The binder covers a surface of short helices and loops on a gamma-glutamylcyclotransferase AIG2-like domain-containing protein from Thioalkalivibrio, where nonpolar side chains lie among charged ones. The structures and outcomes here all come from computation, and no affinity has been measured.

Target sequence: MAEYLFVYGTLLGEAPDPTVNRVVRQFCEDAGAATVAGRLYRLGWYPGLVPGRGDGSGRISGRLLRVRAPKQCWPVLDAYEGCDPEAPGRSEFVRRKLKVSPASGNADIDAWTYVYTGPLSRGEPIDRWPT

Starting binder, 94 residues: NILKKLAKDKEFKEEIIKLFKKLMGFDDDADAYILLAFYDEEEDAAVFYIRIKADEEEKKYPIYSIYLKKKDGIIYLTIRARDGEELAKKKIKV

Here is the predicted structure of the unmutated complex.
Amino acid sequence: MAEYLFVYGTLLGEAPDPTVNRVVRQFCEDAGAATVAGRLYRLGWYPGLVPGRGDGSGRISGRLLRVRAPKQCWPVLDAYEGCDPEAPGRSEFVRRKLKVSPASGNADIDAWTYVYTGPLSRGEPIDRWPT
Amino acid sequence: NILKKLAKDKEFKEEIIKLFKKLMGFDDDADAYILLAFYDEEEDAAVFYIRIKADEEEKKYPIYSIYLKKKDGIIYLTIRARDGEELAKKKIKV
């Protein structure tokens, strides 16, 4: 059973944390461009995605990563994203499965996505992250 | 490897939390805890990701990374913000 992560922010490129970069390099494989329904907010030096409901939401571009070693990968990525699975109410991001559309035209897949759960007033709406 | 042992040592984890609060200027009773601690073989470092409660209503629970690295027999502790900014560096005894 392959697990996928949809990335749309700082994980698209090199993160500032060398351990995070190593974990992505060693345990994840780029599975191509994809989009998800939602809205994107600038939260300072990083973005946050709020999932859409399919009624007026835009499409957010990102990439799918195939997660080959979930046990080694998720704890580090969760820590980087401020996601505490045992305390979701205190988490800036939560990891949720969203329906993601591969650019290949293949069928939508369920992929893990770090979803922003804080106040929207903290952020500025944006169309994409970054060029 | 001493760094590998330190990353697993429960008593040392408590010491790291106390030192973190002191170096960052947080109160001794500030609500901080380790989200993850491990030894990174490629960085040759003990790594600690620490969350601290700053603002519960806005979910401003900042996360900091702490790296312990050994150079020339000396262990250095570095604290970084999530954006990679180095906030503190200290020589430590173990």

Each step makes one or more swaps in the template, the best binder so far, and is compared with it.

What does E42M do in a binder loop?

Prediction: Binding is about the same. Glu42 forms a salt bridge with the target's Arg25 and a hydrogen bond to Gln26, while methionine keeps only the contact with Arg22. Those polar links seem dispensable, and the template stays.

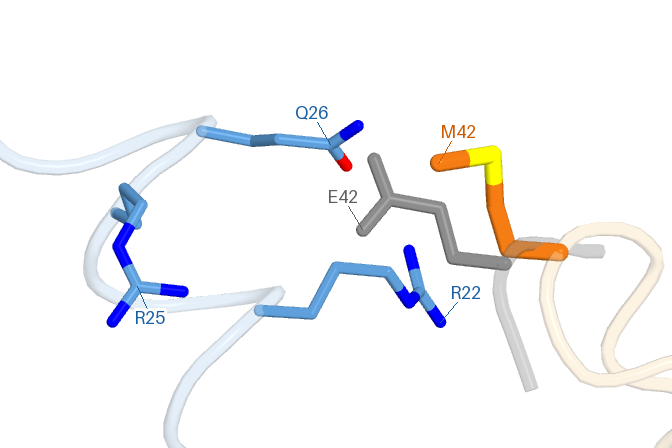
E42M beside Arg22, Arg25 and Gln26, with the old side chain gray, the new one orange and target residues blue. Dashes in these pictures mark polar contacts in a single prediction; a bond that most other predictions lack is treated as absent in the text.

How does L36Q fare in the binder's first strand?

Prediction: Binding hardly changes. Leu36 rests on the target's helical Pro75 and Val76, and glutamine still reaches Pro75. This template tolerates a neutral polar side chain here, but the swap is not kept.

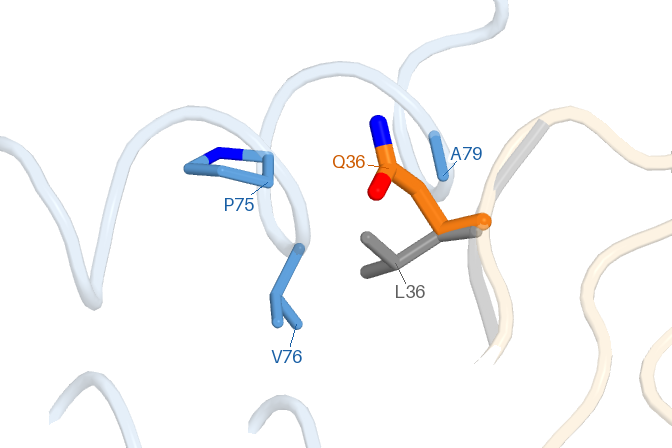
L36Q near the target's Pro75, Val76 and Ala79.

And L36D at the same position?

Prediction: Binding is much weaker, with no reliable placement of the binder. Aspartate is shorter than glutamine and charged, so it probably pays heavily for giving up water beside the target's nonpolar Pro75 and Val76.

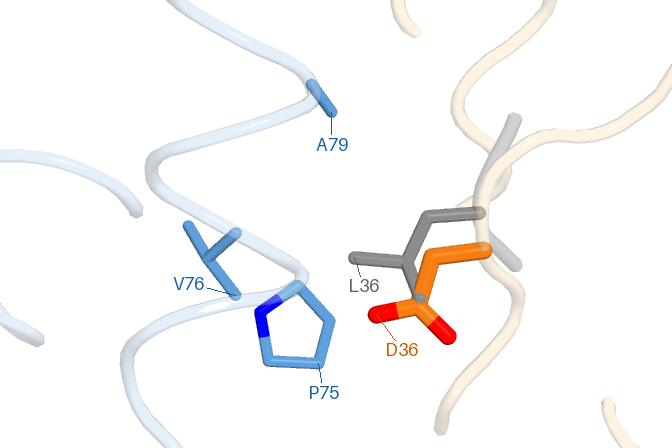
L36D near the target's Pro75, Val76 and Ala79.

What happens with F38K, S65E and R82M together?

Prediction: The trio makes binding much weaker and leaves the pose uncertain. In the template, Phe38 covers the target's Thr19 and Val76, and Ser65 grazes its Asp17. The binder's Arg82 lies against the target's Trp45, Tyr46 and Tyr80 and pairs with Glu81. A buried lysine, neighbouring acids or the lost salt bridge could each be responsible.

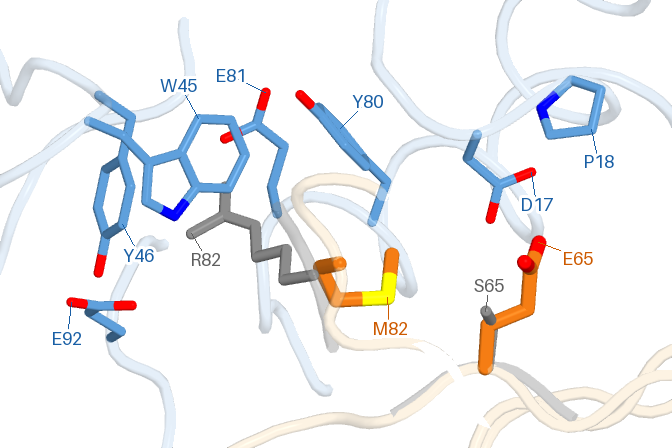
R82M and S65E, laid onto the template's pose, near the target's Asp17, Trp45, Tyr80 and Glu81.

What about F38Q, Y49N and D83F?

Prediction: Binding is much weaker, and no dependable pose emerges. The binder gives up the rings of Phe38, over the target's Thr19 and Val76, and Tyr49, over Asp17 and Ala79. Smaller amides probably cover this patch poorly, though the bulky newcomer beside the target's Trp45 may also contribute.

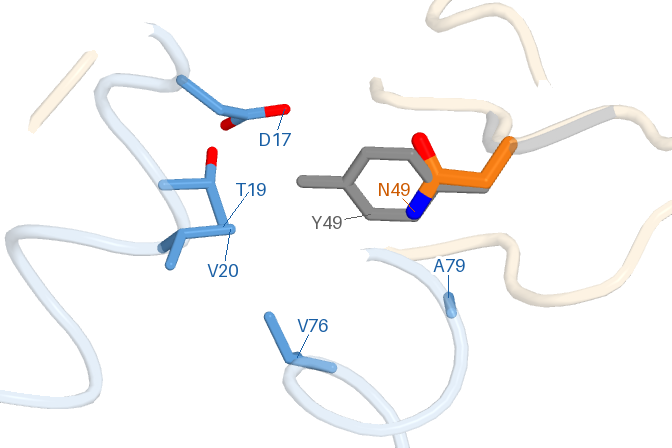
Y49N, laid onto the template's pose, near the target's Asp17, Thr19, Val20, Val76 and Ala79.

Does D83N alter anything in its binder loop?

Prediction: Binding is stronger, and this becomes the template. Both side chains lean on the target's Trp45. Elsewhere, the binder's Arg51 trades a salt bridge with the target's Asp84 for a hydrogen bond to the Arg90 backbone, and the binder's Glu58 meets Arg122. These shifts do not clearly explain the gain.

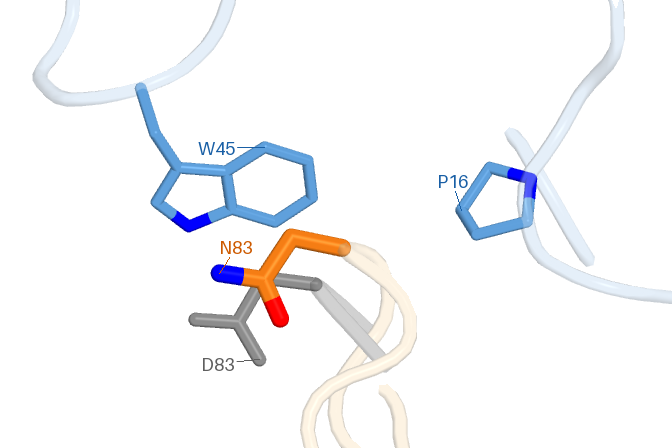
D83N beside the target's Pro16 and Trp45.

What follows from L35R in the first strand?

Prediction: Binding becomes much stronger, and the swap is carried forward. Like leucine, arginine lies against the target's Ala79 and Asp84, but it adds a salt bridge to Asp84 and a hydrogen bond to the Cys83 backbone. Its long stem and charged tip seem well suited to a place where nonpolar surface meets an acid.

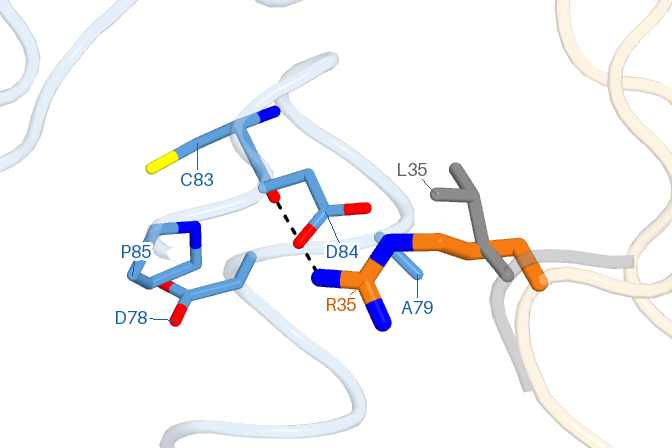
L35R among the target's Asp78, Ala79, Cys83 and Asp84.

How do E42D, Y49F and I63M work in combination?

Prediction: The result is stronger binding, and all three enter the template. Without its hydroxyl, the binder's ring at 49 leaves the target's Asp17 and settles on Thr19, Val20 and Ala79. Position 63 moves from the target's Ala79 to Tyr80, and position 42 switches its salt bridge from Arg25 to Arg22. The binder's Arg51 now hydrogen-bonds to the backbone of Ala79 and Tyr80. Better nonpolar packing is plausible, but no swap can be credited alone.

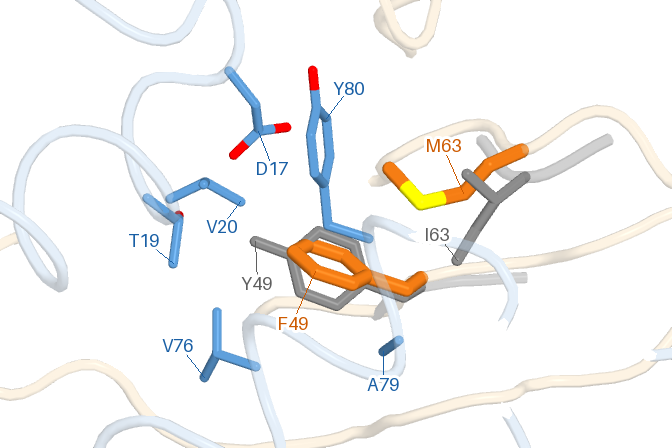
Y49F and I63M near the target's Asp17, Thr19, Val20, Ala79 and Tyr80.

What comes of R51M, R82E and N83D?

Prediction: Binding is much weaker, with no trustworthy pose. Methionine cannot make Arg51's hydrogen bonds to the target backbone, and glutamate puts an acid where the binder's Arg82 pairs with the target's Glu81. Together with the added aspartate near the target's Trp45, this probably makes the binder too negative for the region.

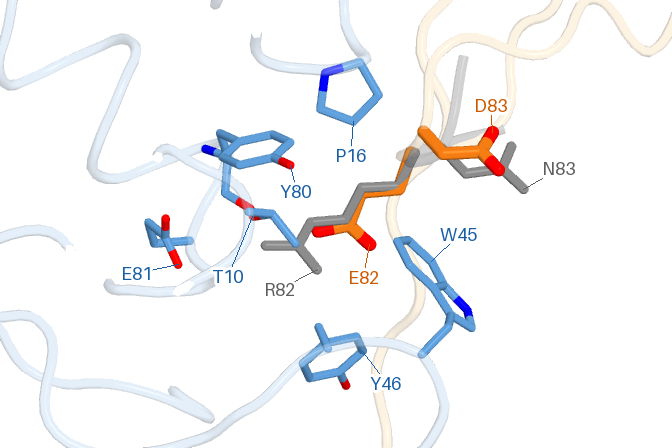
R82E and N83D, laid onto the template's pose, near the target's Trp45, Tyr46, Tyr80 and Glu81.

What does L36Q do on the present template?

Prediction: This time binding is much weaker, and the binder finds no convincing placement. Leu36 now touches the target's Ala79 as well as Pro75 and Val76. The interface may have come to depend more on this nonpolar contact, so an earlier tolerance need not carry over.

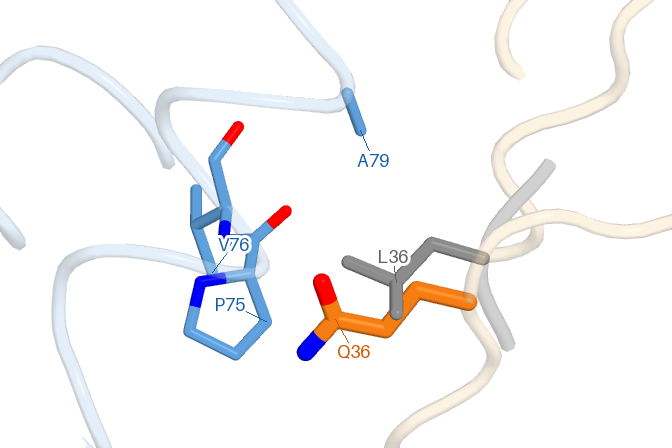
L36Q on the current template, facing the target's Pro75, Val76 and Ala79.

Does Y33F matter in the first strand?

Prediction: Binding is essentially unchanged, and the template stays. Either ring rests against the target's Arg90, so the hydroxyl appears to add little.

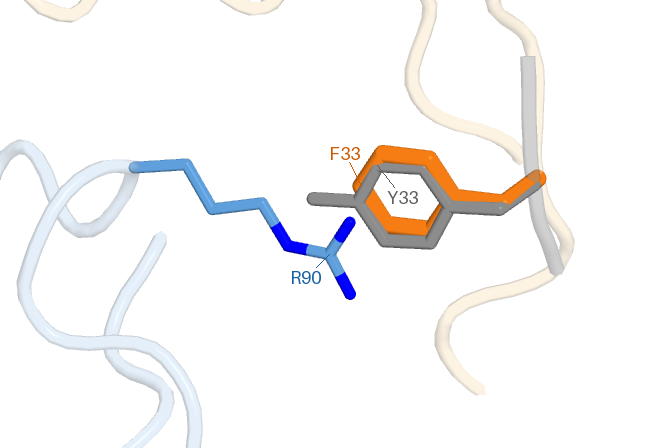
Y33F beside the target's Arg90.

What is the effect of K59D in a binder loop?

Prediction: The swap makes binding much weaker. Lys59 hydrogen-bonds to the backbone of the target's Pro88, Ser91 and Thr117 and to the Thr117 side chain, and lies along Glu92. Aspartate only brushes Gly89. It is probably too short, and its charge suits neither backbone oxygens nor Glu92.

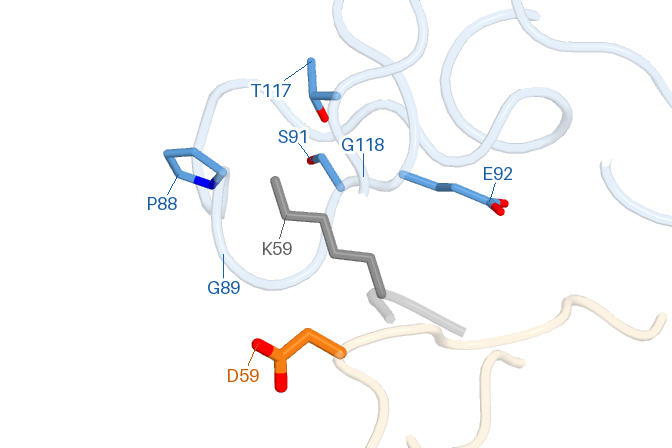
K59D near the target's Pro88, Gly89, Ser91, Glu92 and Thr117.

How about L36I, D42N and K59M?

Prediction: Binding stays about level, and the template is retained. Isoleucine keeps leucine's target contacts, while asparagine loses the salt bridge to the target's Arg22 but still bonds to Gln26. Methionine gives up lysine's hydrogen bonds and instead lies on the target's Ser91, Glu92 and Pro119. Length may matter more than charge at 59, although the swaps could offset one another.

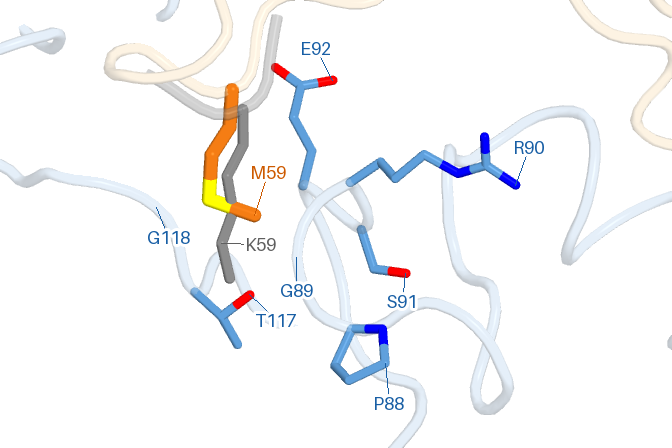
K59M near the target's Pro88, Ser91, Glu92 and Thr117.

Where do K59G, K60L and R82K lead?

Prediction: They give much weaker binding. Glycine loses Lys59's network and barely reaches the target's Gly89. Leucine keeps contact with the target's Arg122 while removing a like charge. Lysine at 82 holds the target's Tyr80 and Glu81 but loses Trp45. The missing side chain at 59 is a likely cause, though not an isolated one.

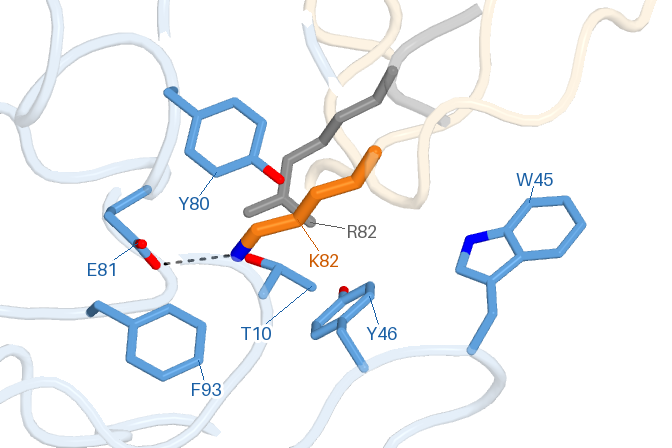
R82K near the target's Trp45, Tyr80 and Glu81.

What happens with R35N, F49Y and Y67R?

Prediction: Binding comes out much weaker. Asparagine keeps the target's Ala79 but loses Cys83 and Asp84. Tyrosine at 49 returns to the target's Asp17, leaving Thr19 and Val20, and the binder's Arg51 lets go of the Ala79 and Tyr80 backbone. Arg67 gains a salt bridge to the target's Asp17, which apparently cannot make up for these losses.

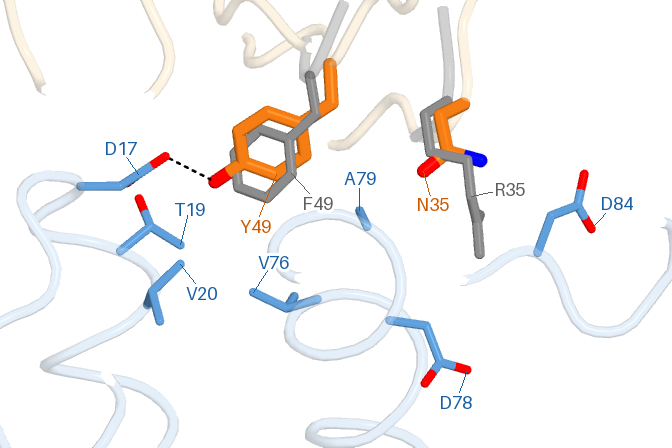
F49Y and R35N near the target's Asp17, Thr19, Val20, Ala79 and Asp84.

And what of D31E, D42S and Y67L?

Prediction: Binding is stronger, and all three join the template. Position 31 loses a faint contact with the target's Arg90, Ser42 gives up links to Arg22 and Gln26, and Leu67 drops hydrogen bonds to Asp17 and Thr19. Meanwhile, the binder's Phe38, Glu43 and Val47 gain contact with Val76, Arg22 and Thr19, respectively. The neighbours may be settling closer, but the swapped residues' own contacts do not explain the gain.

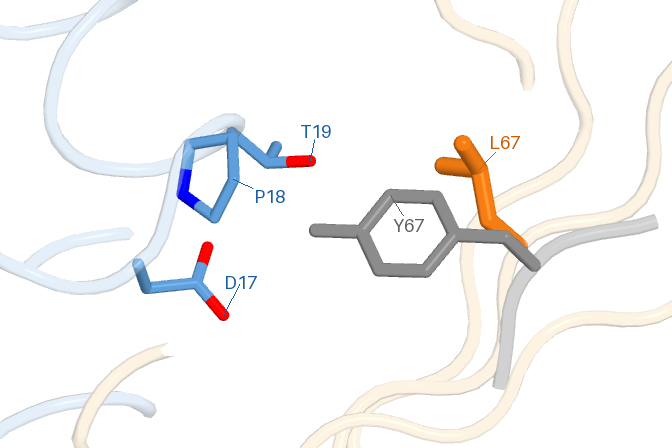
Y67L near the target's Asp17, Pro18 and Thr19.

What does N83D do on its own?

Prediction: Binding is about the same, so asparagine stays. Both side chains touch the target's Trp45, and the earlier advantage of the amide seems to depend on the surrounding design.

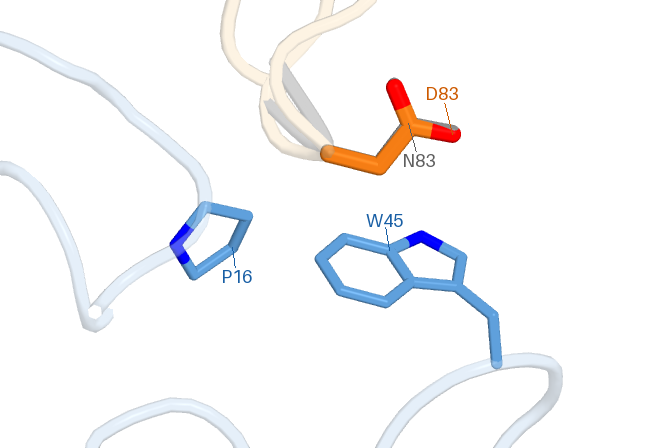
N83D beside the target's Pro16 and Trp45.

The best design overall carries D31E, L35R, E42S, Y49F, I63M, Y67L and D83N. Its predicted binding is much stronger than the starting binder's, and its interface is modelled with confidence.

Final binder: NILKKLAKDKEFKEEIIKLFKKLMGFDDDAEAYIRLAFYDESEDAAVFFIRIKADEEEKKYPMYSILLKKKDGIIYLTIRARNGEELAKKKIKV

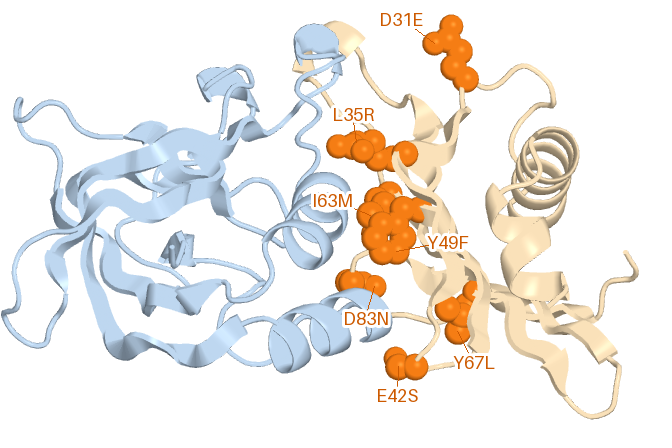
The final complex, with the target pale blue, the binder pale orange and side chains that differ from the start as orange spheres.

So what does this target want from a binder?

The predictions favor nonpolar side chains at binder positions 36, 38 and 49, covering the target's Thr19, Val20, Pro75, Val76 and Ala79. Beside that patch, they most clearly favor arginine at 35, reaching the target's Asp84. They also support keeping the binder's Arg51 against the target backbone and its Arg82 by the target's Trp45, Tyr80 and Glu81, though these positions and 38 and 49 change only alongside others. Position 59 appears to need a long side chain, lysine or perhaps methionine.

Binder position 42 is forgiving, 33 accepts either ring tried, and 67 can do without its hydrogen bonds. The predictions argue against acids at 36 or 59, polar replacements in the nonpolar patch, and stripping positive charge from the face that meets the target's Glu81 and Asp84.